The target is a winged helix DNA-binding protein from Sphingomonas.

Target sequence: MRHEPATHEELGCAIREIEALLDRLRAKEAQQPAPAPGLLERAELMYQERRARDRMFGTDLFGEAAWDMLLDLYIHHGRNTLVPVSSACIGAAVPPSTALRCLGKLEASGLVMRRADVDDRRRSLVTLSDKGRRMMELYLASSWVG

Starting antibody Fv, numbered sequentially along each chain: VH: QVQLVQSGAEVKKPGESVKVSCKASGYTFTSGSMHWVRQAPGQGLEWMGWINPEYNIPQYNEKFKGRVTITADKSTSTAYMELSSLRSEDTAVYYCARLNRRSGYWGQGTTVTVSS VL: DIQMTQSPSSLSASVGDRVTITCKASQNIGKNLAWYQQKPGKAPKLLISSASRLQSGVPSRFSGSGSGTDFTLTISSLQPEDFATYFCQQHGPLTVTFGQGTKVEIK

A model of the two together, with the target as the first chain:
Amino acid sequence: MRHEPATHEELGCAIREIEALLDRLRAKEAQQPAPAPGLLERAELMYQERRARDRMFGTDLFGEAAWDMLLDLYIHHGRNTLVPVSSACIGAAVPPSTALRCLGKLEASGLVMRRADVDDRRRSLVTLSDKGRRMMELYLASSWVG
Amino acid sequence: QVQLVQSGAEVKKPGESVKVSCKASGYTFTSGSMHWVRQAPGQGLEWMGWINPEYNIPQYNEKFKGRVTITADKSTSTAYMELSSLRSEDTAVYYCARLNRRSGYWGQGTTVTVSS
Amino acid sequence: DIQMTQSPSSLSASVGDRVTITCKASQNIGKNLAWYQQKPGKAPKLLISSASRLQSGVPSRFSGSGSGTDFTLTISSLQPEDFATYFCQQHGPLTVTFGQGTKVEIK
């Protein structure tokens, strides 16, 4: 049995409902603020200094993979850059198997999350959780780091 | 030399708000965080939060989150603490302090009295 | 959440006595502990930072020791001007916590 097409008024009402839902979803997405520009620059400098230290002394001497991954994810968040799992592992500046274990520990601690890439379902993306992002922001801004 | 000079004593009624100022001198205001600490009569010191004036990023003690707002004005080297929905239990001396792992400089304190 | 517990809560001592105040952290804080002196009606005054670093202008009879969770403030020879309340304070990356205080009374 064929269903009659929606009336103009019914279509207009449906469109307004969809638009309202999109506005609510956008508001939820916008609740994840970008870092302050000066704070992003501080994170970038810290990350670069650690890579320069590794080049100078050799990459096998130092091991703070979790910290390097957190810094890299914070930087990518500030640049609005999507981060696949493989990219997050490169950012940890250690061999891939070590980086994957580190990612697992950060997830278990509630500091990072994986999610499916809605634009490419063949890959997973890694982001800081709200907790992880907030803790990075506070740590980078604290007197402790200075 | 480092100086932290706070605004004068305040008398408030329950439900009102209070905003205490702290003007800093003798150091680079943005070089570190400014803390707020209160002390009720006969009680110990209770940390309320901090702000980093360089980034304008505050951190609060969860006890006060929702009622306290900490801000800073780089142009006047002044930090502010505002406490809303005041109760009689908020009667205390409120201090600003520059705290880090090596130093601790304190303002003179601001007495806030909350009474009906 | 780091808690700081001081002992004793109060004590009485005579001029010239050696006084020891202890502070225990609920978790390892390294050497990130400070000691403050507070006299009635006054703001706290920093005596010792980093567990053992004596601040400029503080008499050498004051000393601090410890690391990890257990810390001690010692006054080697108590003076009349040392009547005060003493607080320990930890300073972490995110939060600051004070001990409840130790009141030192001169007999």

All structures and binding effects described here are computed predictions; none come from measurements.

## Mutant 1

In the presence of heavy-chain W50→D and L99→H, predicted binding appears diminished, so the starting design remains the incumbent. W50 in CDR-H2 lies against target L138, A141 and S142, while L99 in CDR-H3 only grazes S143. The mutant cannot be placed reliably on the target. Burying a charge where an aromatic ring sat is a plausible cause, though neither mutation is tested alone.

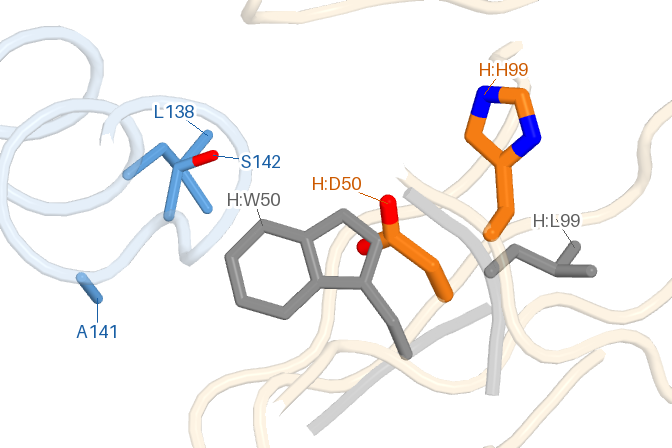
Heavy-chain W50→D and L99→H near target L138, A141 and S142, with old side chains gray, new ones orange and target residues blue. Here and below, any dashes link polar atoms that lie close in one sampled model; a bond that most other predictions lack is treated as absent in the text.

## Mutant 2

Put simply, heavy-chain R101→K is predicted to leave the binder sticking much as before. In CDR-H3, the arginine rests against target W144 and hydrogen-bonds to its backbone. Lysine keeps the packing but loses the bond as the binder repositions, suggesting that this bond is dispensable. The incumbent stays.

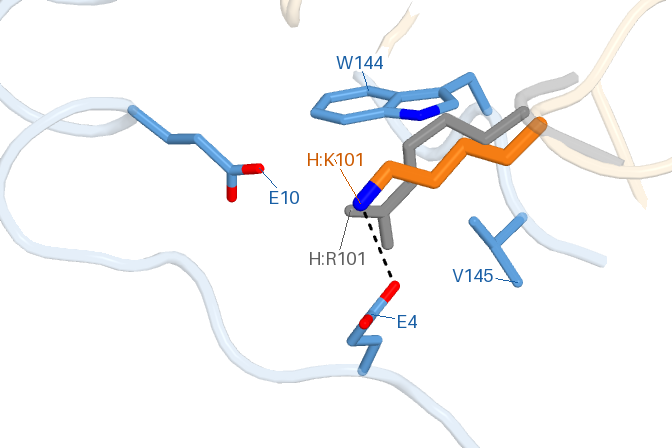
Heavy-chain R101→K with target E4, E10, W144 and V145, the old binder overlaid on the new pose.

## Mutant 3

With heavy-chain P58→H and light-chain L94→W, the binder is expected to bind less avidly, and both are dropped. P58 in CDR-H2 hydrogen-bonds through its backbone to target R134, and L94 in CDR-L3 touches target L138. The mutant has no dependable binding geometry. Tryptophan may overcrowd the leucine pairing, but the histidine could also be responsible.

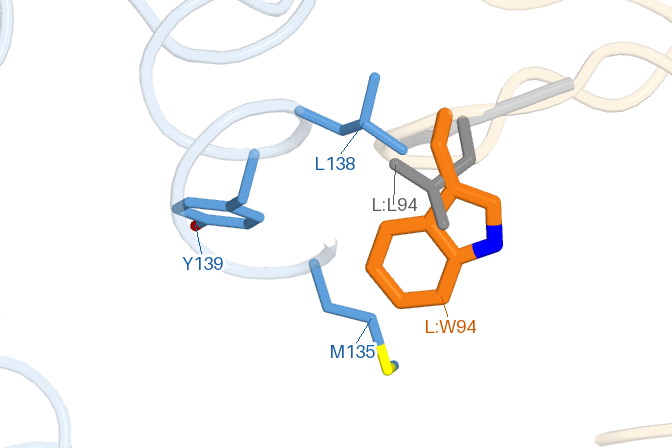
Light-chain L94→W beside target M135, L138 and Y139.

## Mutant 4

Under light-chain T95→S, predicted affinity hardly moves. Neither residue keeps hold of the target from this CDR-L3 position, so the missing methyl group probably has little to do at the interface. Threonine stays.

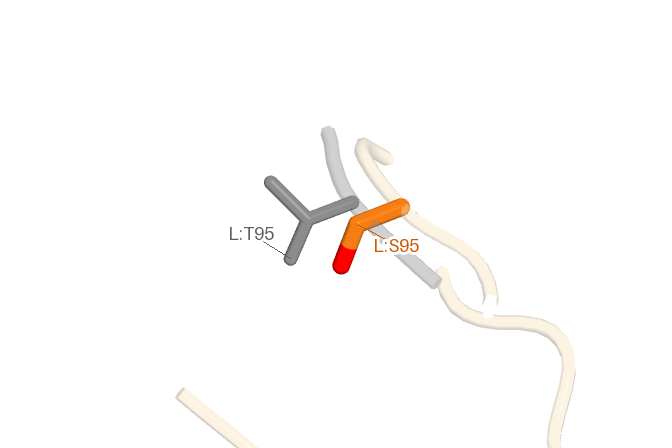
Light-chain T95→S, with no target residue close enough to draw.

## Mutant 5

In the presence of heavy-chain P58→R, modelled binding appears enhanced, and this mutant becomes the incumbent. The backbone hydrogen bond to target R134 persists and arginine adds no contact, so the contacts do not explain the gain. Releasing proline's constraint on CDR-H2 is one possibility.

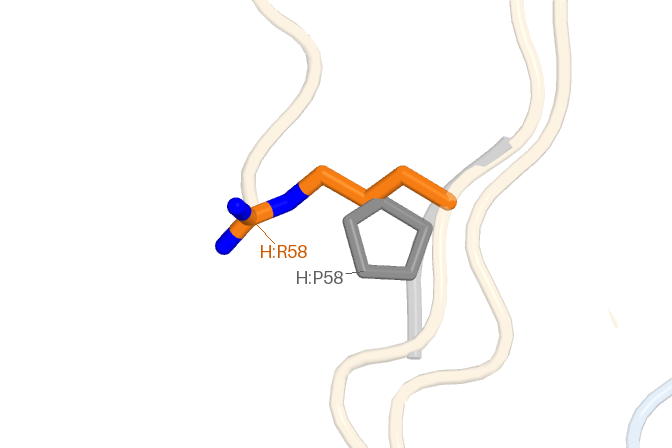
Heavy-chain P58→R, with no target residue within drawing range.

## Mutant 6

Heavy-chain Y55→G and N100→F together are predicted to leave the binder sticking about as tightly, and neither is kept. Glycine gives up the CDR-H2 tyrosine's contacts with target G38, L39 and A141, and only skims A36. In CDR-H3, phenylalanine settles against target S143 and G146, where asparagine merely brushed S143.

Heavy-chain S31 and S33 gain hydrogen bonds to target R42 and S143, respectively, and heavy-chain E54 reaches A36, while heavy-chain Q59 leaves L138. Gains and losses may cancel.

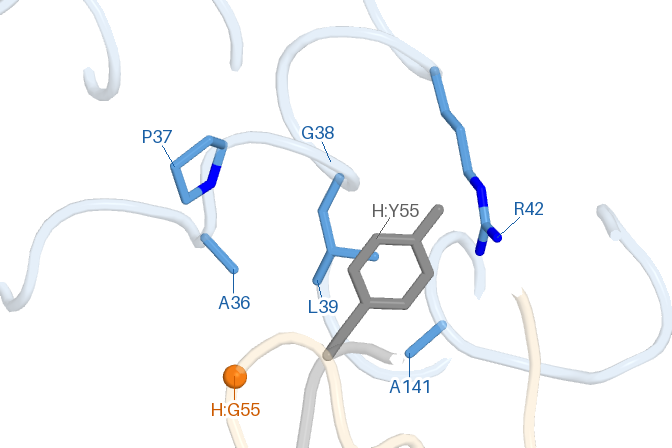
Heavy-chain Y55→G near target A36, P37, G38, L39, R42 and A141.

## Mutant 7

With heavy-chain N52→S and R101→Q, the binder may well bind more avidly, the prediction suggests, and both carry forward into a new incumbent. Serine in CDR-H2 stays against target A141 but lacks asparagine's hydrogen bond to it. Glutamine lies against target W144 and V145, and pairs backbone to backbone with W144.

Heavy-chain N100 now meets target W144 and G146, and light-chain H91 meets W144. Meanwhile, light-chain N32 slips off W144, and heavy-chain S33 and L99 lose hydrogen bonds to S143. A closer fit around the target's C-terminal tail could explain the gain, though neither mutation can claim it alone.

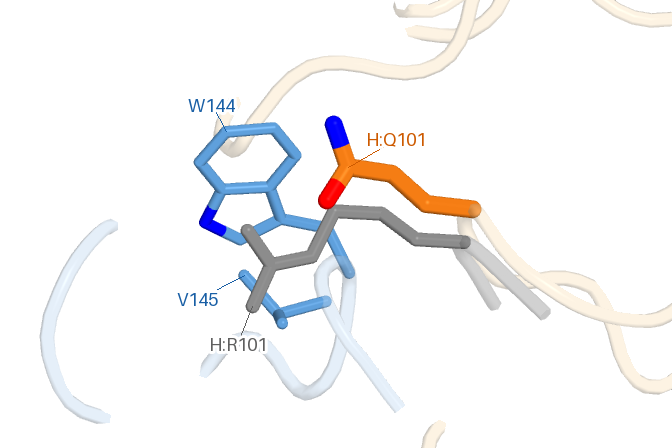
Heavy-chain R101→Q beside target W144 and V145.

## Mutant 8

Under heavy-chain G32→T, computed affinity stays about level. Both residues only graze target S143 from CDR-H1. Neighboring heavy-chain S33 gains hydrogen bonding to S143, with no evident benefit, perhaps because water already satisfies these polar groups. The incumbent stays.

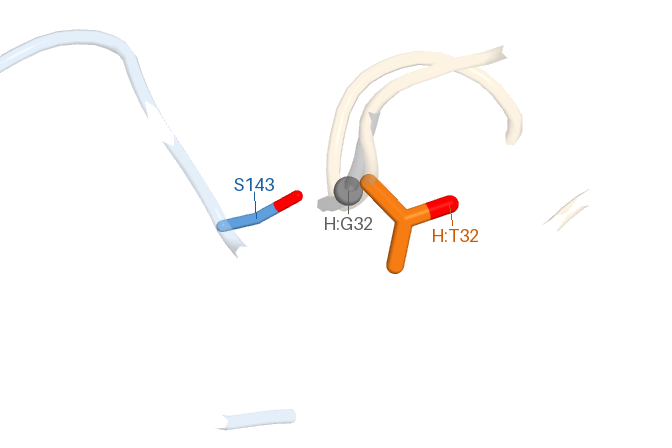
Heavy-chain G32→T near target S143.

## Mutant 9

In the presence of heavy-chain R58→A and R102→S, predicted binding appears unaffected, and neither is adopted. Alanine preserves the backbone hydrogen bond to target R134. Serine loses the CDR-H3 arginine's faint contact with target V145 and G146, while heavy-chain S33 again bonds to S143. Position 58 therefore seems not to need arginine's charge or length.

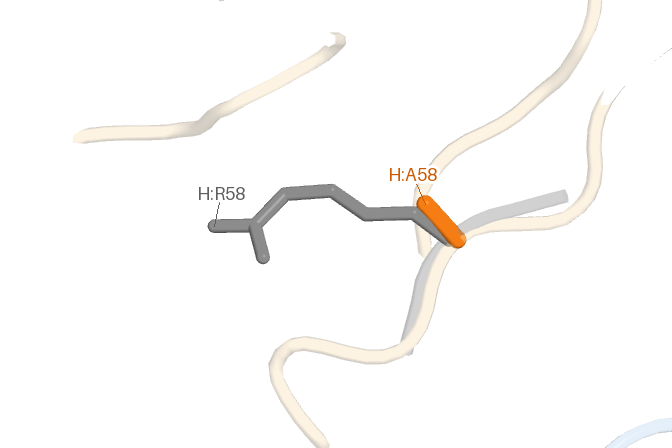
Heavy-chain R58→A, with no target residue near enough to show.

## Mutant 10

Put simply, heavy-chain S31→R and light-chain N32→T leave the binder sticking much as before in the prediction. Serine in CDR-H1 just brushes target S143, and arginine finds no lasting partner. In CDR-L1, threonine skims target W144 as asparagine does. Such marginal contacts probably leave little to lose. The incumbent holds.

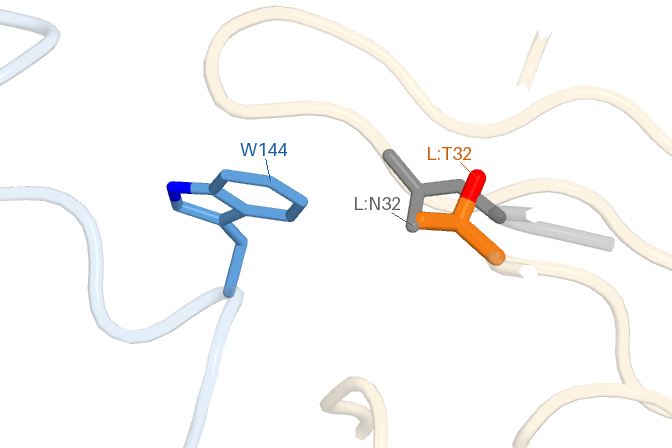
Light-chain N32→T beside target W144.

## Mutant 11

With light-chain P93→F, the binder is expected to bind less avidly, so proline stays. This CDR-L3 proline nestles against target Y139 and W144, and its backbone hydrogen-bonds to S142. Phenylalanine touches these same residues but loses the bond.

Heavy-chain W50, N100 and Q101 also lose contact with target S142, W144 and V145, respectively, although light-chain N32 regains W144 and heavy-chain S33 bonds to S143. Proline's compact, rigid ring likely shapes the loop in a way that extra bulk cannot replace.

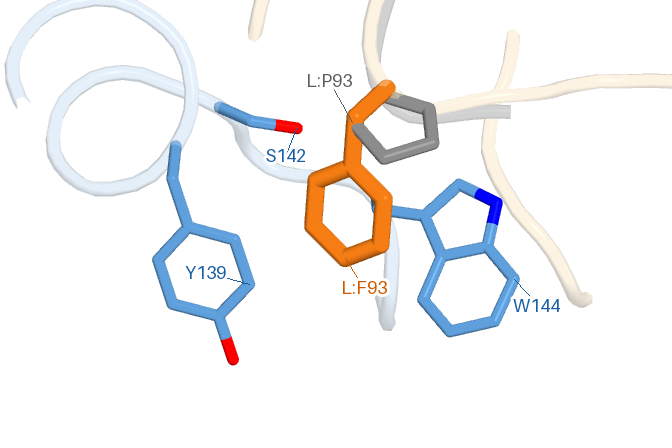
Light-chain P93→F with target Y139, S142 and W144, the old binder overlaid on the new pose.

## Mutant 12

Under heavy-chain Y55→F and I57→V, predicted affinity is essentially unchanged, and the incumbent stays. Phenylalanine keeps tyrosine's contacts with target G38, L39 and A141 and adds R42. Valine keeps isoleucine's contacts with target E137 and A141 and adds L138. This side of CDR-H2 seems to accept similar hydrophobic shapes, with no need for the tyrosine hydroxyl.

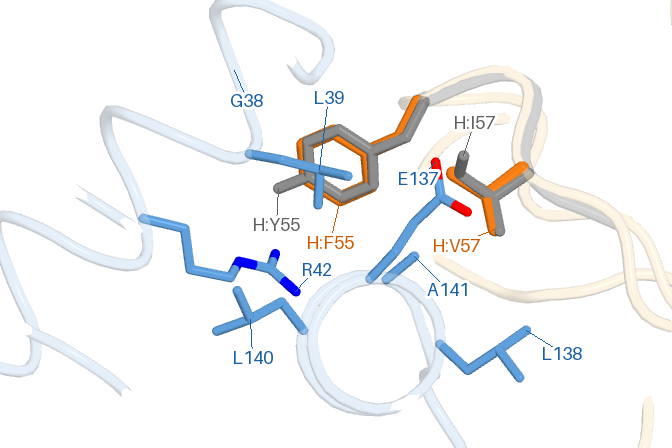
Heavy-chain Y55→F and I57→V among target G38, L39, R42, E137, L138, L140 and A141.

## Mutant 13

In the presence of heavy-chain S52→T and N100→Y, modelled binding appears diminished, and both are discarded. Threonine sits more loosely against target A141 than serine does. Tyrosine keeps target W144 and adds S143, but gives up asparagine's contacts with V145 and G146.

Heavy-chain Q101 loses V145 and its backbone bond to W144, and heavy-chain W50 loses A141, while light-chain N32 regains W144. A loosened hold on the tail may be the cause. Still, an aromatic at position 100 was tolerated in mutant 6, and threonine could share the blame.

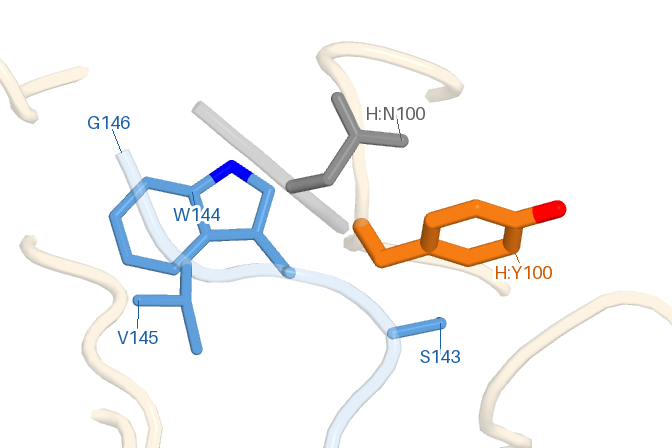
Heavy-chain N100→Y beside target S143, W144, V145 and G146.

## Mutant 14

Heavy-chain S31→V and light-chain G92→R are predicted to make the binder stick less tightly, so the incumbent stays. Valine loses serine's slight contact with target S143. In CDR-L3, glycine grazes target S142 and W144, and arginine grazes only W144.

Light-chain P93 loses its bond to S142 and heavy-chain Q101 leaves V145, although heavy-chain S52 gains a bond to A141's backbone. Since position 31 tolerated arginine earlier, suspicion falls on replacing the glycine, which may let CDR-L3 adopt the shape it needs.

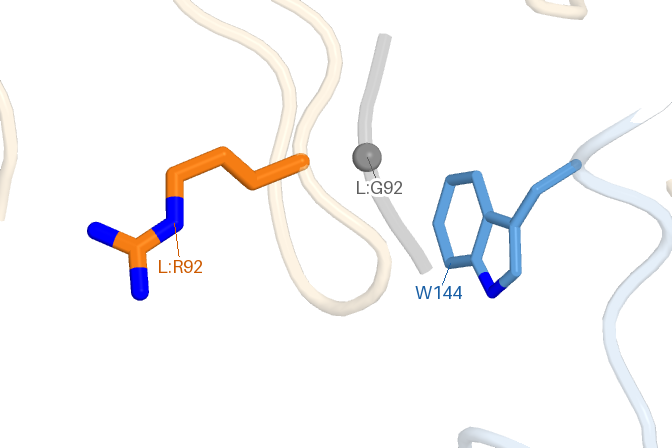
Light-chain G92→R near target W144.

## Mutant 15

With heavy-chain S33→N and light-chain P93→G, the binder is expected to bind less avidly, and neither is retained. Asparagine in CDR-H1 skims target A141, S142 and S143, as serine does. Glycine loses proline's contact with target Y139 and its bond to S142, and scarcely reaches W144.

Heavy-chain W50 pulls away from A141 and S142, and heavy-chain N100 from W144, while heavy-chain I57 gains L39. This fits a need for proline's shape, though the asparagine may contribute.

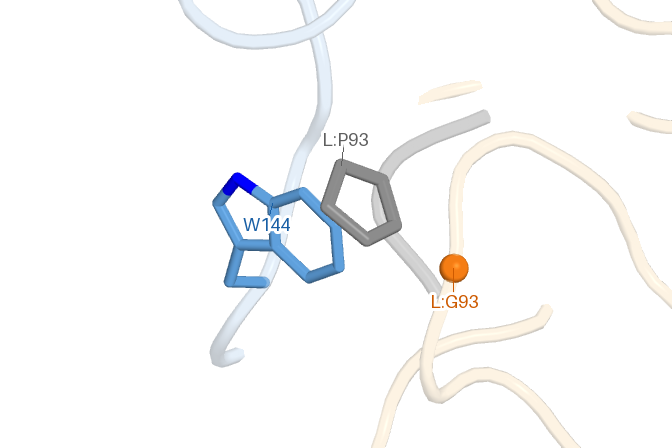
Light-chain P93→G with target W144, the old binder overlaid on the new pose.

## Mutant 16

Under heavy-chain R102→L, computed affinity barely moves. Arginine brushes target V145 and G146, and leucine brushes only V145. The position seems too peripheral for charge or hydrophobicity to matter much. Arginine stays.

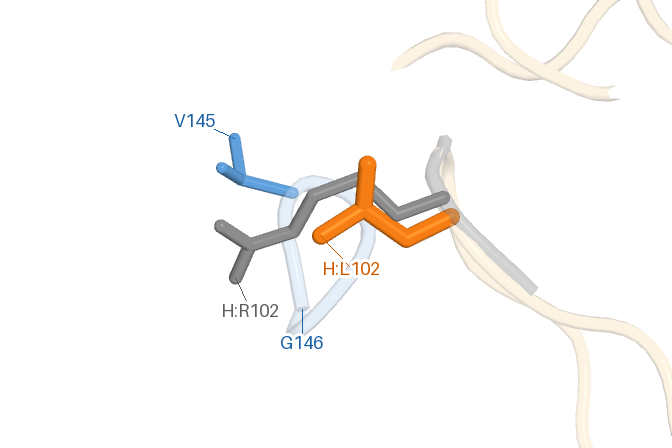
Heavy-chain R102→L near target V145 and G146.

## Mutant 17

In the presence of heavy-chain E54→K and light-chain H91→I, predicted binding appears enhanced, and this mutant becomes the incumbent. Neither residue at CDR-H2 position 54 holds a stable target contact. In CDR-L3, isoleucine takes over histidine's contact with target W144, and light-chain N32 returns to that residue too. A more hydrophobic neighbor may suit the tryptophan, but the charge reversal could also help at longer range.

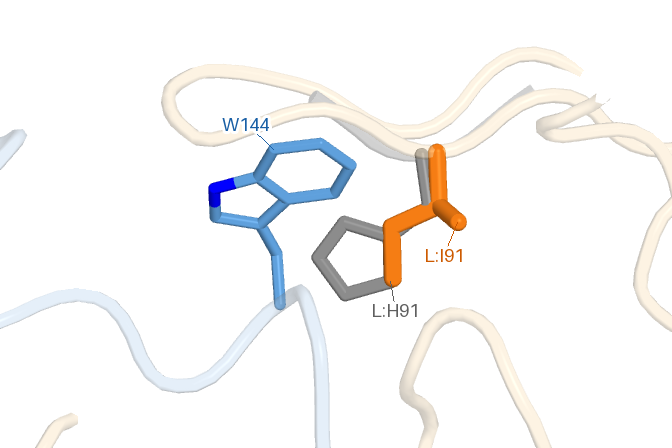
Light-chain H91→I beside target W144.

## What this target wants

The best design is mutant 17, which carries heavy-chain N52→S, E54→K, P58→R and R101→Q with light-chain H91→I. It is predicted to bind far better than the starting design, with moderate confidence in the modelled interface.

Final sequence: VH: QVQLVQSGAEVKKPGESVKVSCKASGYTFTSGSMHWVRQAPGQGLEWMGWISPKYNIRQYNEKFKGRVTITADKSTSTAYMELSSLRSEDTAVYYCARLNQRSGYWGQGTTVTVSS VL: DIQMTQSPSSLSASVGDRVTITCKASQNIGKNLAWYQQKPGKAPKLLISSASRLQSGVPSRFSGSGSGTDFTLTISSLQPEDFATYFCQQIGPLTVTFGQGTKVEIK

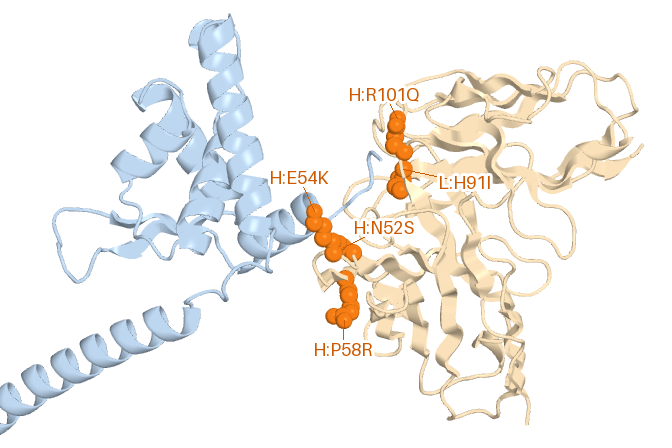
The final complex, with the target pale blue, the binder pale orange and side chains that differ from the start as orange spheres.

The predictions favor a binder that covers the target's last helix and wraps the tail beyond it. On the helix, they favor hydrophobic cover for target L138 and A141, supplied by heavy-chain W50, Y55 and I57 and light-chain L94, with heavy-chain Q59 alongside. Positions 55 and 57 accept conservative swaps. Heavy-chain position 58 bonds to target R134 through its backbone, and designs with arginine or alanine there fare about equally.

On the tail, the predictions favor enclosing target W144. Neutral, polar heavy-chain N100 and Q101 follow the tail, with Q101 pairing to its backbone, while light-chain N32, I91 and P93 surround the tryptophan. The gains involving Q101 and I91 came with small heavy-chain S52 and positive heavy-chain K54, respectively, so the credit remains shared.

The clearest thing to avoid is replacing light-chain P93, whose ring meets target Y139 and W144 and whose backbone bonds to S142. Paired mutations also caution against a charge at heavy-chain 50, bulk at light-chain 92 or 94, and changes that pull CDR-H3 off the tail. The substitutions tried at heavy-chain 31, 32 and 102 and light-chain 95, like extra hydrogen bonds to target S143, bring no predicted gain.